The starting design is a 64-residue minibinder set against a MarR-family DNA-binding transcriptional regulator from Rhodanobacteraceae. All structures and binding effects described here are computed estimates that would need experimental confirmation.

Target sequence: MKHLSPTEASRIMFALLQKVRTSTGGGGQLSLAATATLFAAMKNPGELQFDLVKEVGGVTAAAISRQIDVLDGNTKTKAGESIPRLLQRNRANTSRVNNQIDLTPEGEAFAKEFAEYMNTLLERATR

Starting binder sequence: SYDEKYKKYGTTKKEFAKMTYEQAMEFISRKSGGNEEDKKEMLDLFNDSAYGNYKDFDDLDDDF

The two are predicted to dock like this:
């Protein structure tokens, strides 16, 4: 198995970060923590919101809730911008929150485009 | 009520919402003293705190 050099790995990660920023809109306003939340949800669609709080780590329950509200189209960023609705909540009851976090069709498209782009970058780097 | 349950364990919904998962687990461990029913109840309260209106919270992680 070929391993990437530090420079190759950095080039790939830089390109992937730019892809996230351009695909999520908002002038690149998505924080690193919010990006981690997005990908935590994308890797396990249908996961409970509570499990995302656990997995992301170092981020408060309120911050996760707010990040999901932005990604679900329920609120704007602090800069007042709307980003594409990439996630959606599925609620089981009204008095206790046990949201399952799924991808929207736009979120599925983003996940597919991101994976295709990453595969292209890896193929070029391992030629 | 959830308000009374939060008060029982010496916290609030807002205070739980300001905790990370790691901080909440430490708090729950300390307050429950190994009582499994109290752990379950506090975990349910922490889950409840994850769902609320926090649009006005100033979280620097979201300022970019």
């Amino acid at each position: 198995m070929k391993h990437l050099s530090p420079t190759e790995a950095s080039r790939i990660m830089f390109a992937l970060l730019q892809k996230v920023r351009t695909s999520t809109g908002g002038g690149g306003q998505l924080s690193l923590a919010a990006t981690a939340t997005l990908f935590a949800a994308m890797k396990n669609p249908g996961e409970l919101q509570f499990d995302l709080v656990k997995e992301v780590g170092g981020v408060t329950a309120a911050a996760i809730s707010r990040q999901i509200d932005v990604l679900d189209g329920n609120t704007k960023t602090k800069a007042g911008e709307s980003i594409p609705r990439l996630l959606q909540r599925n609620r089981a009851n009204t008095s206790r929150v046990n949201n399952q976090i799924d991808l929207t069709p736009e979120g599925e498209a983003f996940a597919k485009e991101f994976a295709e782009y990453m595969n292209t970058l890896l193929e070029r780097a391992t030629r | 009520s959830y308000d009374e349950k939060y008060k029982k364990y010496g916290t609030t919904k807002k205070e739980f919402a300001k905790m990370t998962y790691e901080q909440a687990m430490e708090f729950i461990s300390r307050k429950s003293g190994g009582n499994e029913e109290d752990k379950k109840e506090m975990l349910d309260l922490f889950n409840d705190s994850a769902y609320g209106n926090y649009k006005d919270f100033d979280d620097l992680d979201d300022d970019f």

Binder Tyr21, in helix 3, and Phe46, in helix 4, both rest on target Phe50 and Val53. The backbones of binder Ala17 and Met19 hydrogen bond to that of target Ala61. To one side, binder Tyr51 lies against target Arg91, Val97 and Asn99, and in the binder's tail Asp63 forms a salt bridge with target Lys78. Every edit is to the binder, and each design is compared with the baseline, the best design so far.

The first design changes Asn47 to Gln and Lys55 to Gly. Asn47, in helix 4, touches target Phe50 and hydrogen bonds to the Val97 backbone, while Lys55, in a loop, leans on target Thr75. Modelled with the target, the variant seems no different as a binder, and the baseline stays. Gln47 touches Phe50 and Val97 without the hydrogen bond, and Gly55 only grazes target Arg66. New tail contacts may offset these losses.

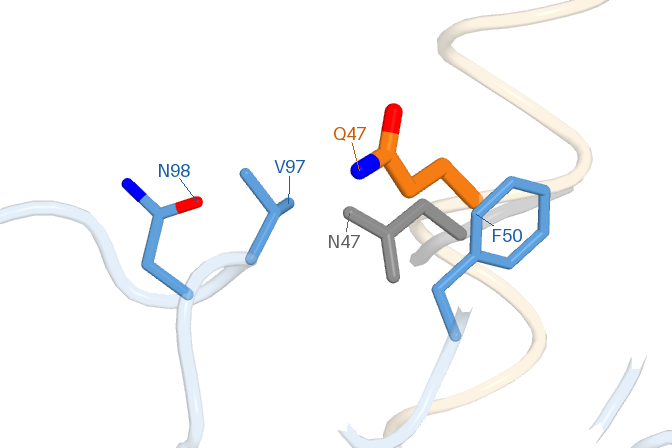
Asn47 to Gln beside target Phe50, Val97 and Asn98, with the old side chain gray, the new one orange and target residues blue. In every panel, a dashed line is a polar contact in that particular model; the text follows the consensus of the predictions, so the two can differ.

Another design pairs Ala17 to Phe with Asn47 to Val. Ala17, in helix 2, makes backbone hydrogen bonds to target Ala61 and Ala62, and Asn47 sits as just described. This binder is predicted to outperform the baseline, and both edits carry forward. Phe17 covers target Ala61, Ala62 and Ser65, keeping the bond to Ala62, while Val47 rests on Phe50. Small target side chains plausibly leave room for a ring to bury surface, though this design cannot divide the credit.

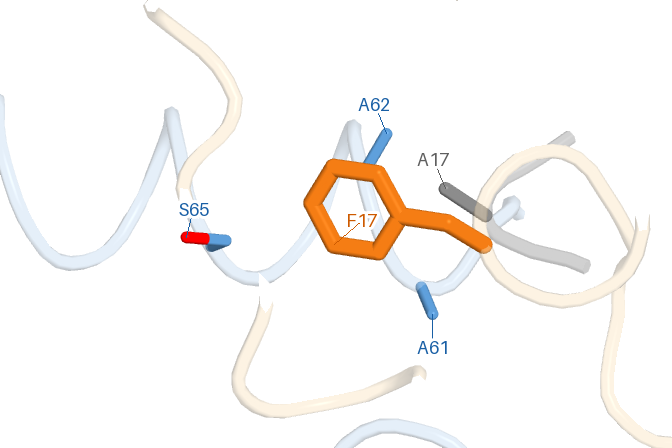
Ala17 to Phe with target Ala61, Ala62 and Ser65.

Gly52 to Arg comes with Phe64 to His. Gly52, in a loop, brushes target Ser65, and the terminal Phe64 lies on target Ser31, Ala63 and Gln67. Against the baseline, the variant is computed to bind more weakly and is dropped. Arg52 and His64 make backbone hydrogen bonds to target Ser65 and Thr60, respectively, but the terminal packing disappears. Losing either that packing or glycine's flexibility could be responsible.

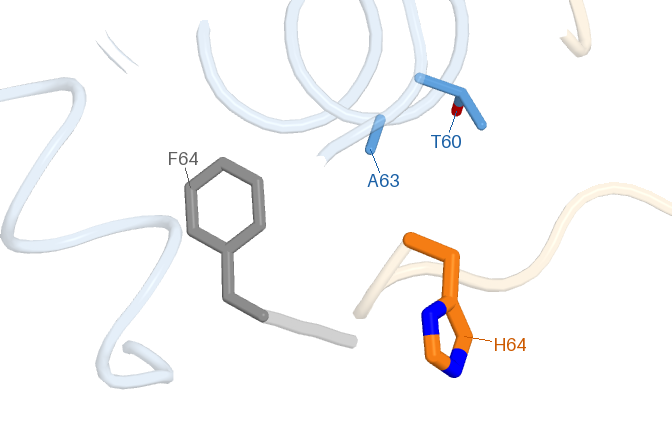
Phe64 to His near target Thr60 and Ala63, with the old binder laid onto the new pose.

Phe17 to Asp replaces the ring covering target Ala61, Ala62 and Ser65. With this edit, the complex is expected to be far less stable, and Phe17 stays. No reliable binding arrangement emerges. A carboxylate here would probably have to shed water against a largely nonpolar patch with no positive partner.

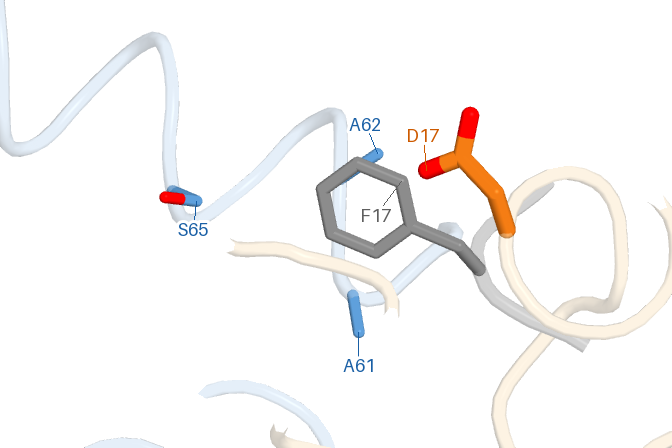
Phe17 to Asp with target Ala61, Ala62 and Ser65.

Tyr51 to Phe is combined with Asp63 to Asn. Tyr51, in helix 4, now touches target Gln49, Phe50 and Val97 through Asn99, hydrogen bonding to Asn98 and the Phe50 backbone. Asp63 pairs with target Lys78. After these edits, the binder is predicted to bind much more loosely, so neither is kept. Phe51 retains only Asn99, and Asn63 hardly reaches target Val59. Binder Asp62 takes over the salt bridge, which makes the missing hydroxyl a suspect, although it is not tested alone.

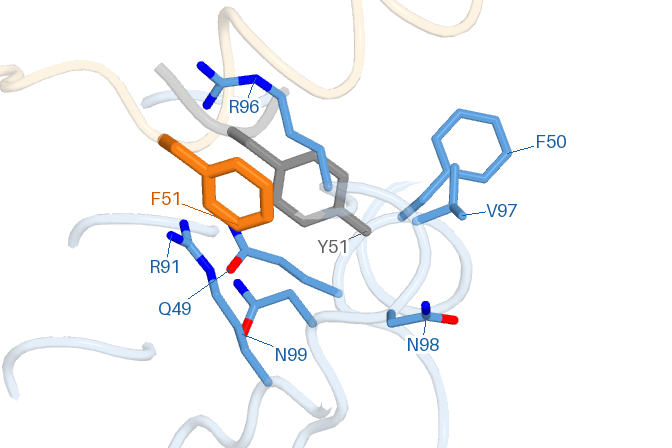
Tyr51 to Phe among target Gln49, Phe50, Arg91 and Arg96 through Asn99.

Tyr54 to Asp alters a loop residue that lies across target Ser65, Arg66 and Asp69 and hydrogen bonds to Asp69. The edit is expected to weaken the complex and is set aside. Asp54 makes no lasting contact. It is probably too short to replace the ring, and its charge may be unwelcome near Asp69.

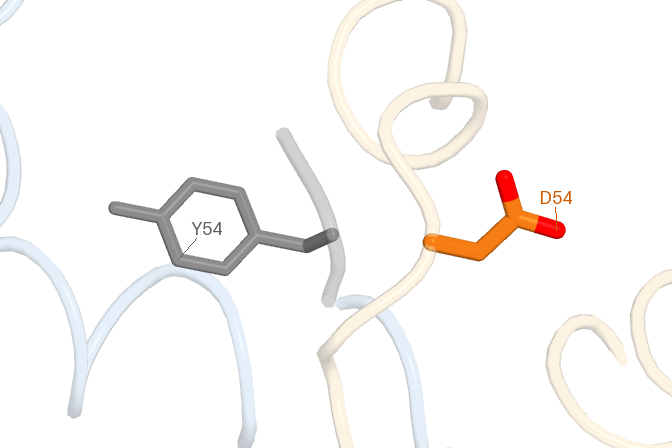
Tyr54 to Asp, with the old binder laid onto the new pose and no target residue close enough to draw.

Leu60 to Val shortens a tail residue that only skims target Ala62. In the model, the variant seems as good a binder as the baseline, which stays. Val60 settles on Ala62, while binder Tyr51 loses its bond to the target Phe50 backbone. Either aliphatic side chain appears adequate here.

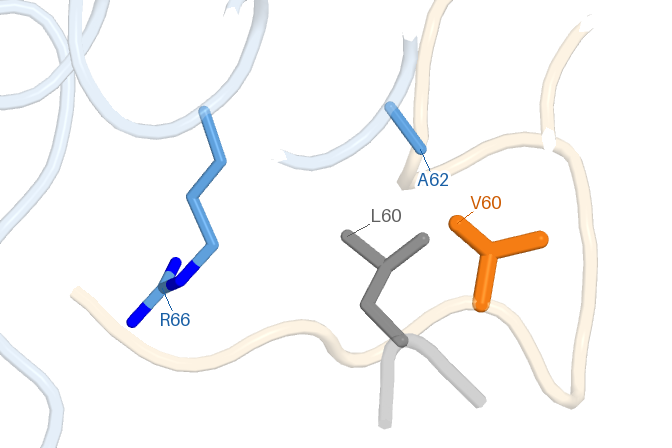
Leu60 to Val near target Ala62 and Arg66.

Tyr21 to Ile is joined by Phe46 to Leu. Tyr21 sits on target Phe50, Val53 and Lys54, and Phe46 also meets Phe50. The binder is predicted to underperform the baseline and is dropped. It docks differently, with Ile21 against target Leu17, Val20, Arg21 and Leu30, and Leu46 against target Met13 and Leu32. Removing both rings around Phe50 may leave too little to hold the original site.

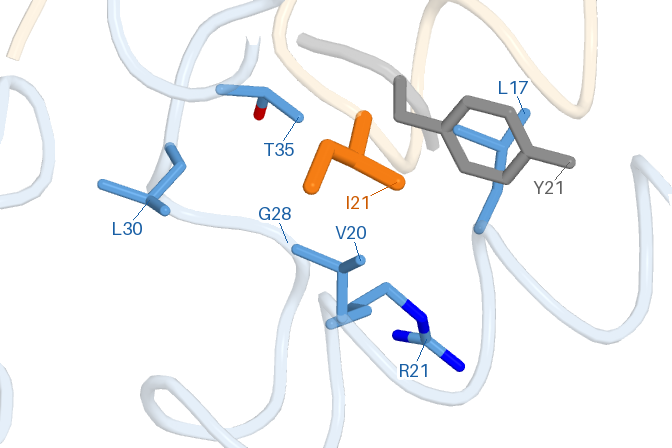
Tyr21 to Ile near target Leu17, Val20, Arg21 and Leu30, with the old binder laid onto the new pose.

Tyr21 to Ile also appears with Phe64 to Tyr, changing the ring on target Phe50, Val53 and Lys54 and the one on target Ser31, Ala63 and Gln67. Computed binding is far weaker than the baseline's, and both edits are discarded. The model cannot place the binder with confidence. Both Ile21 designs lose the original arrangement, suggesting that this position needs a ring, though each carries a second edit.

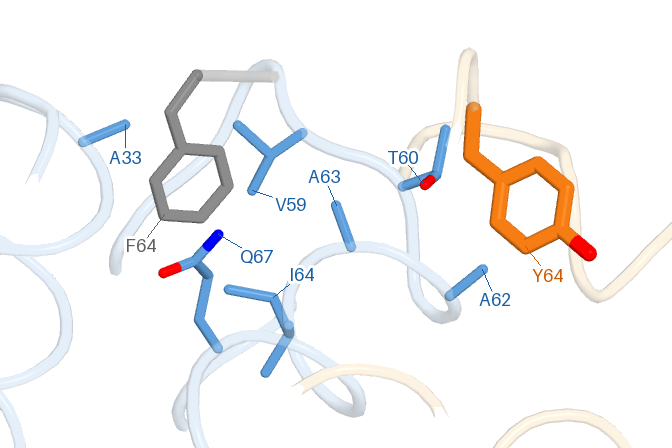
Phe64 to Tyr near target Ala63, Ile64 and Gln67, with the variant laid onto the earlier design's pose.

Phe46 to Trp enlarges the helix 4 ring that meets target Phe50. Given this edit, the complex is expected to be less stable, so Phe46 remains. Trp46 touches target Val53 and Ala61 instead, and binder Tyr51 loses its contact with target Gln49 and its bond to the Phe50 backbone. The indole seems too bulky to keep the original fit.

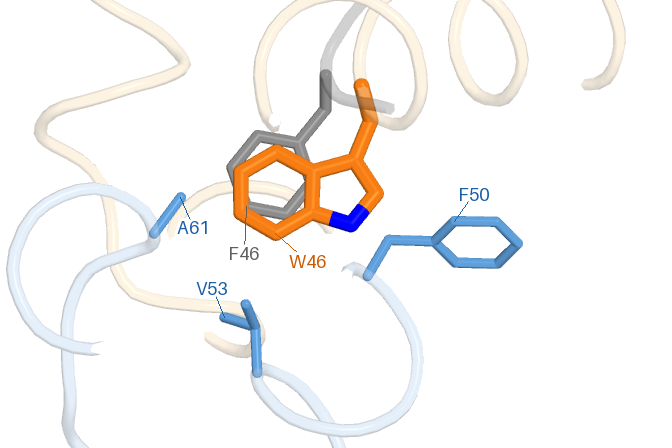
Phe46 to Trp with target Phe50, Val53 and Ala61.

Glu22 to Asp shortens a helix 3 side chain that hydrogen bonds to the backbone of target Gly58. Afterwards the binder is predicted to bind as before, and the baseline is unchanged. Asp22 has no consistent partner, so the bond probably adds little, as is common where water competes.

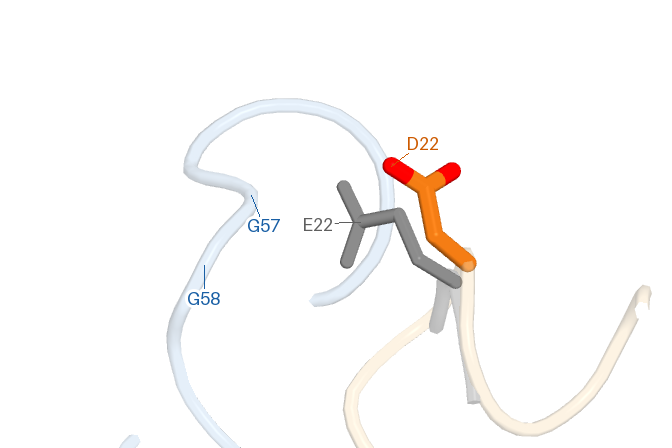
Glu22 to Asp beside target Gly57 and Gly58.

Ala50 to Met alters a helix 4 residue whose only contact is a backbone hydrogen bond to target Gln49. The edit is expected to strengthen the complex, and it enters the baseline. Met50 reaches target Gln49, Phe50, Val53 and Ala61, while binder Phe46 gains Ala61, and binder Phe57 and Leu60 close on target Ala62. The flexible, nonpolar chain probably fills space that alanine leaves empty.

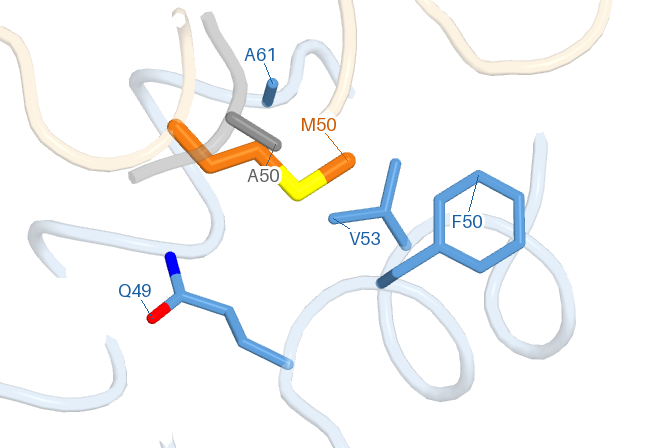
Ala50 to Met among target Gln49, Phe50, Val53 and Ala61.

Phe17 to Trp puts a larger ring where phenylalanine covers target Ala61, Ala62 and Ser65. Modelled in complex, the variant appears a much weaker binder and is rejected. Trp17 only brushes target Thr60. Binder Met19 loses its backbone bond to Ala61, and binder Thr20 and Met50 lose target Thr60 and Val53, respectively. The indole likely overfills the site and displaces its neighbors.

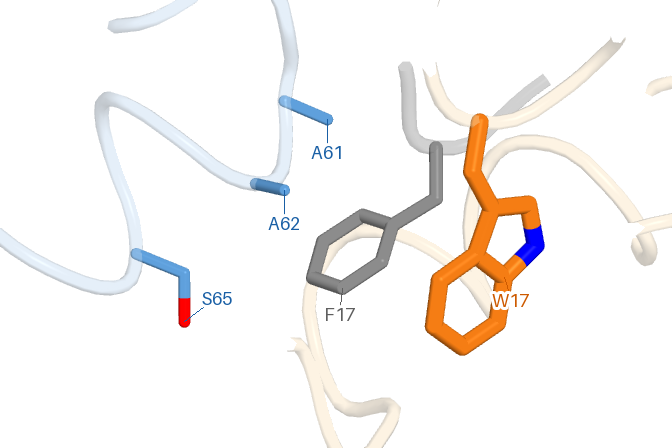
Phe17 to Trp with target Ala61, Ala62 and Ser65.

Tyr21 to Phe comes with Leu60 to Ala. Tyr21 rests on target Phe50, Val53 and Lys54, and Leu60 now rests on target Ala62. The prediction falls below the baseline, so neither edit is kept. Phe21 keeps all three partners, whereas Ala60 loses hold of the target. That points toward position 60, but a role for the tyrosine hydroxyl cannot be excluded.

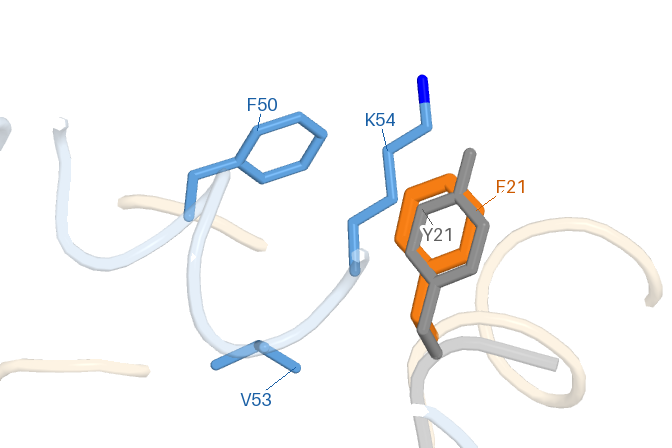
Tyr21 to Phe against target Phe50, Val53 and Lys54.

Val47 to Phe is paired with Phe57 to Gln. Val47 sits between target Phe50 and Val97, and Phe57, in a loop, touches target Ala62. Relative to the baseline, predicted binding is far weaker, and the design is dropped. No dependable placement is found, so contacts offer no explanation. Crowding at position 47 and lost nonpolar packing at 57 are both possible.

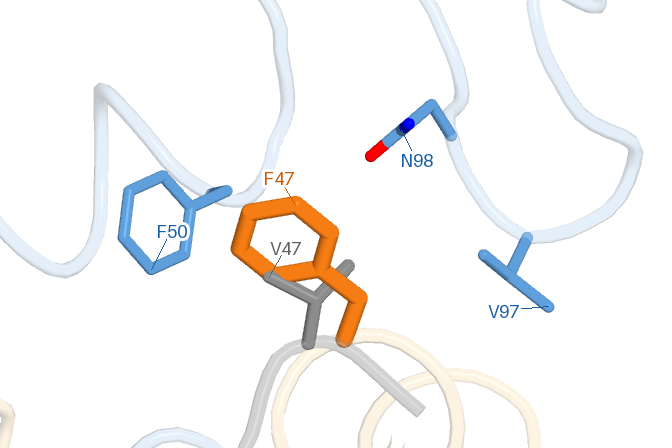
Val47 to Phe near target Phe50, Val97 and Asn98.

Phe17 to Ser trades the ring on target Ala61, Ala62 and Ser65 for a small polar group. The resulting complex is expected to be less stable, and Phe17 is retained. Ser17 makes backbone bonds to both alanines but does not pack against them, and binder Tyr54 loses target Arg66 and its bond to Asp69. Backbone bonding apparently cannot replace the ring.

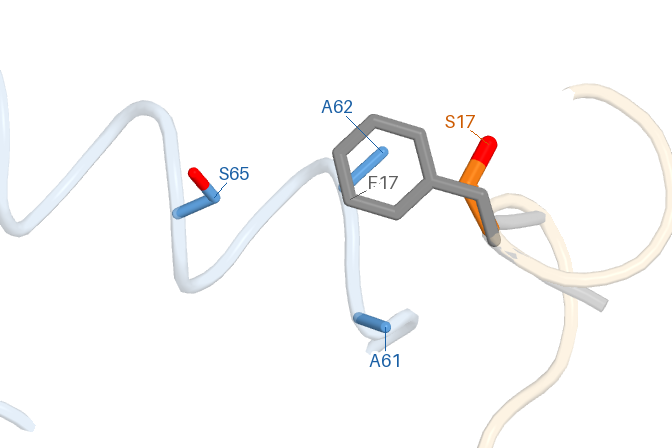
Phe17 to Ser with target Ala61, Ala62 and Ser65.

Phe17 to Val offers the same three target residues a smaller nonpolar side chain. After this edit, the binder is predicted to bind more loosely, and the baseline holds. Val17 touches and bonds to both alanines but misses Ser65, and binder Tyr54 loses target Arg66 and Asp69. Nonpolar character alone seems insufficient, and phenylalanine's reach may also help position Tyr54.

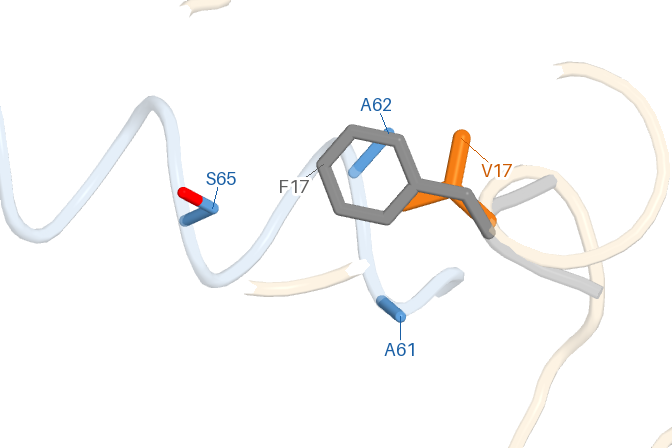
Phe17 to Val with target Ala61, Ala62 and Ser65.

Lys13 to Asn removes a positive charge in helix 2 that lies close to target Arg96. The edit is expected to leave the complex about as stable, and is not adopted. Asn13 has no regular target contact. Any repulsion was probably mild, since long, flexible side chains can turn toward water.

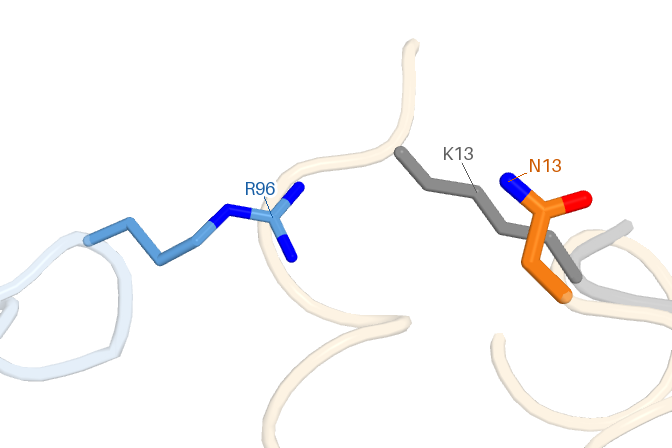
Lys13 to Asn near target Arg96.

Tyr51 to Asn replaces a ring that, in this baseline, lies on target Arg96 and Asn99 and hydrogen bonds to the Arg96 backbone. The modelled variant seems a stronger binder and becomes the baseline. Asn51 hydrogen bonds to target Asn99 and the Val97 backbone, while binder Tyr2 gains Val97 and binder Val47 gains target Asn98. A compact amide probably lets this polar loop come closer. Together with the Phe51 design, this suggests that hydrogen bonding matters more here than a ring.

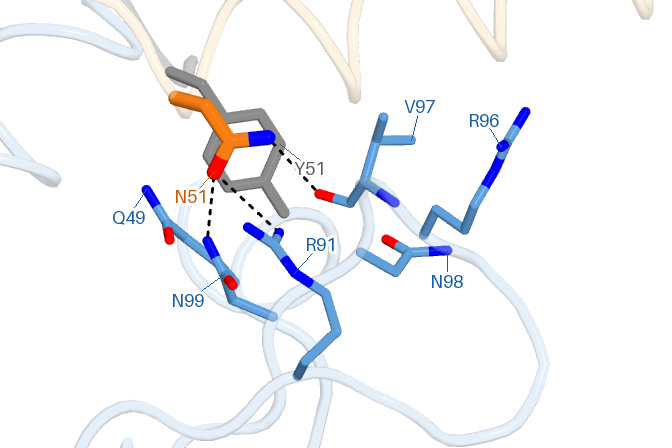
Tyr51 to Asn among target Gln49, Arg91 and Arg96 through Asn99.

This design is the best overall, carrying Ala17 to Phe, Asn47 to Val, Ala50 to Met and Tyr51 to Asn. It is predicted to bind far better than the starting design, with a confidently modelled interface.

Final binder sequence: SYDEKYKKYGTTKKEFFKMTYEQAMEFISRKSGGNEEDKKEMLDLFVDSMNGNYKDFDDLDDDF

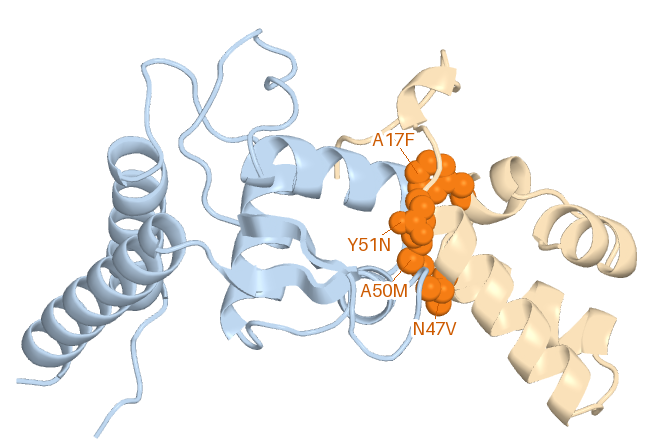
The whole final complex, with the target pale blue, the binder pale orange and the side chains that differ from the start as orange spheres.

The predictions favor close nonpolar packing over target Phe50, Val53, Ala61 and Ala62. Binder position 17 prefers phenylalanine: serine and valine do worse, and tryptophan and aspartate far worse. Position 50 prefers methionine to alanine, and position 46 prefers phenylalanine to tryptophan. Tyr21 and Val47 complete the cover of Phe50, though they are only ever changed alongside other residues.

Around that core, the models favor a small hydrogen-bonding side chain at binder position 51, facing target Val97 and Asn99, and tyrosine at 54, reaching target Arg66 and Asp69. More tentatively, the tail is best left with Phe57, Phe64, leucine or valine at 60, and an acidic partner for target Lys78. Binder positions 13 and 22 tolerate the edits tried. The predicted hazards are oversized rings in the core, aspartate in place of a packed ring, and loss of the aromatic cover on target Phe50.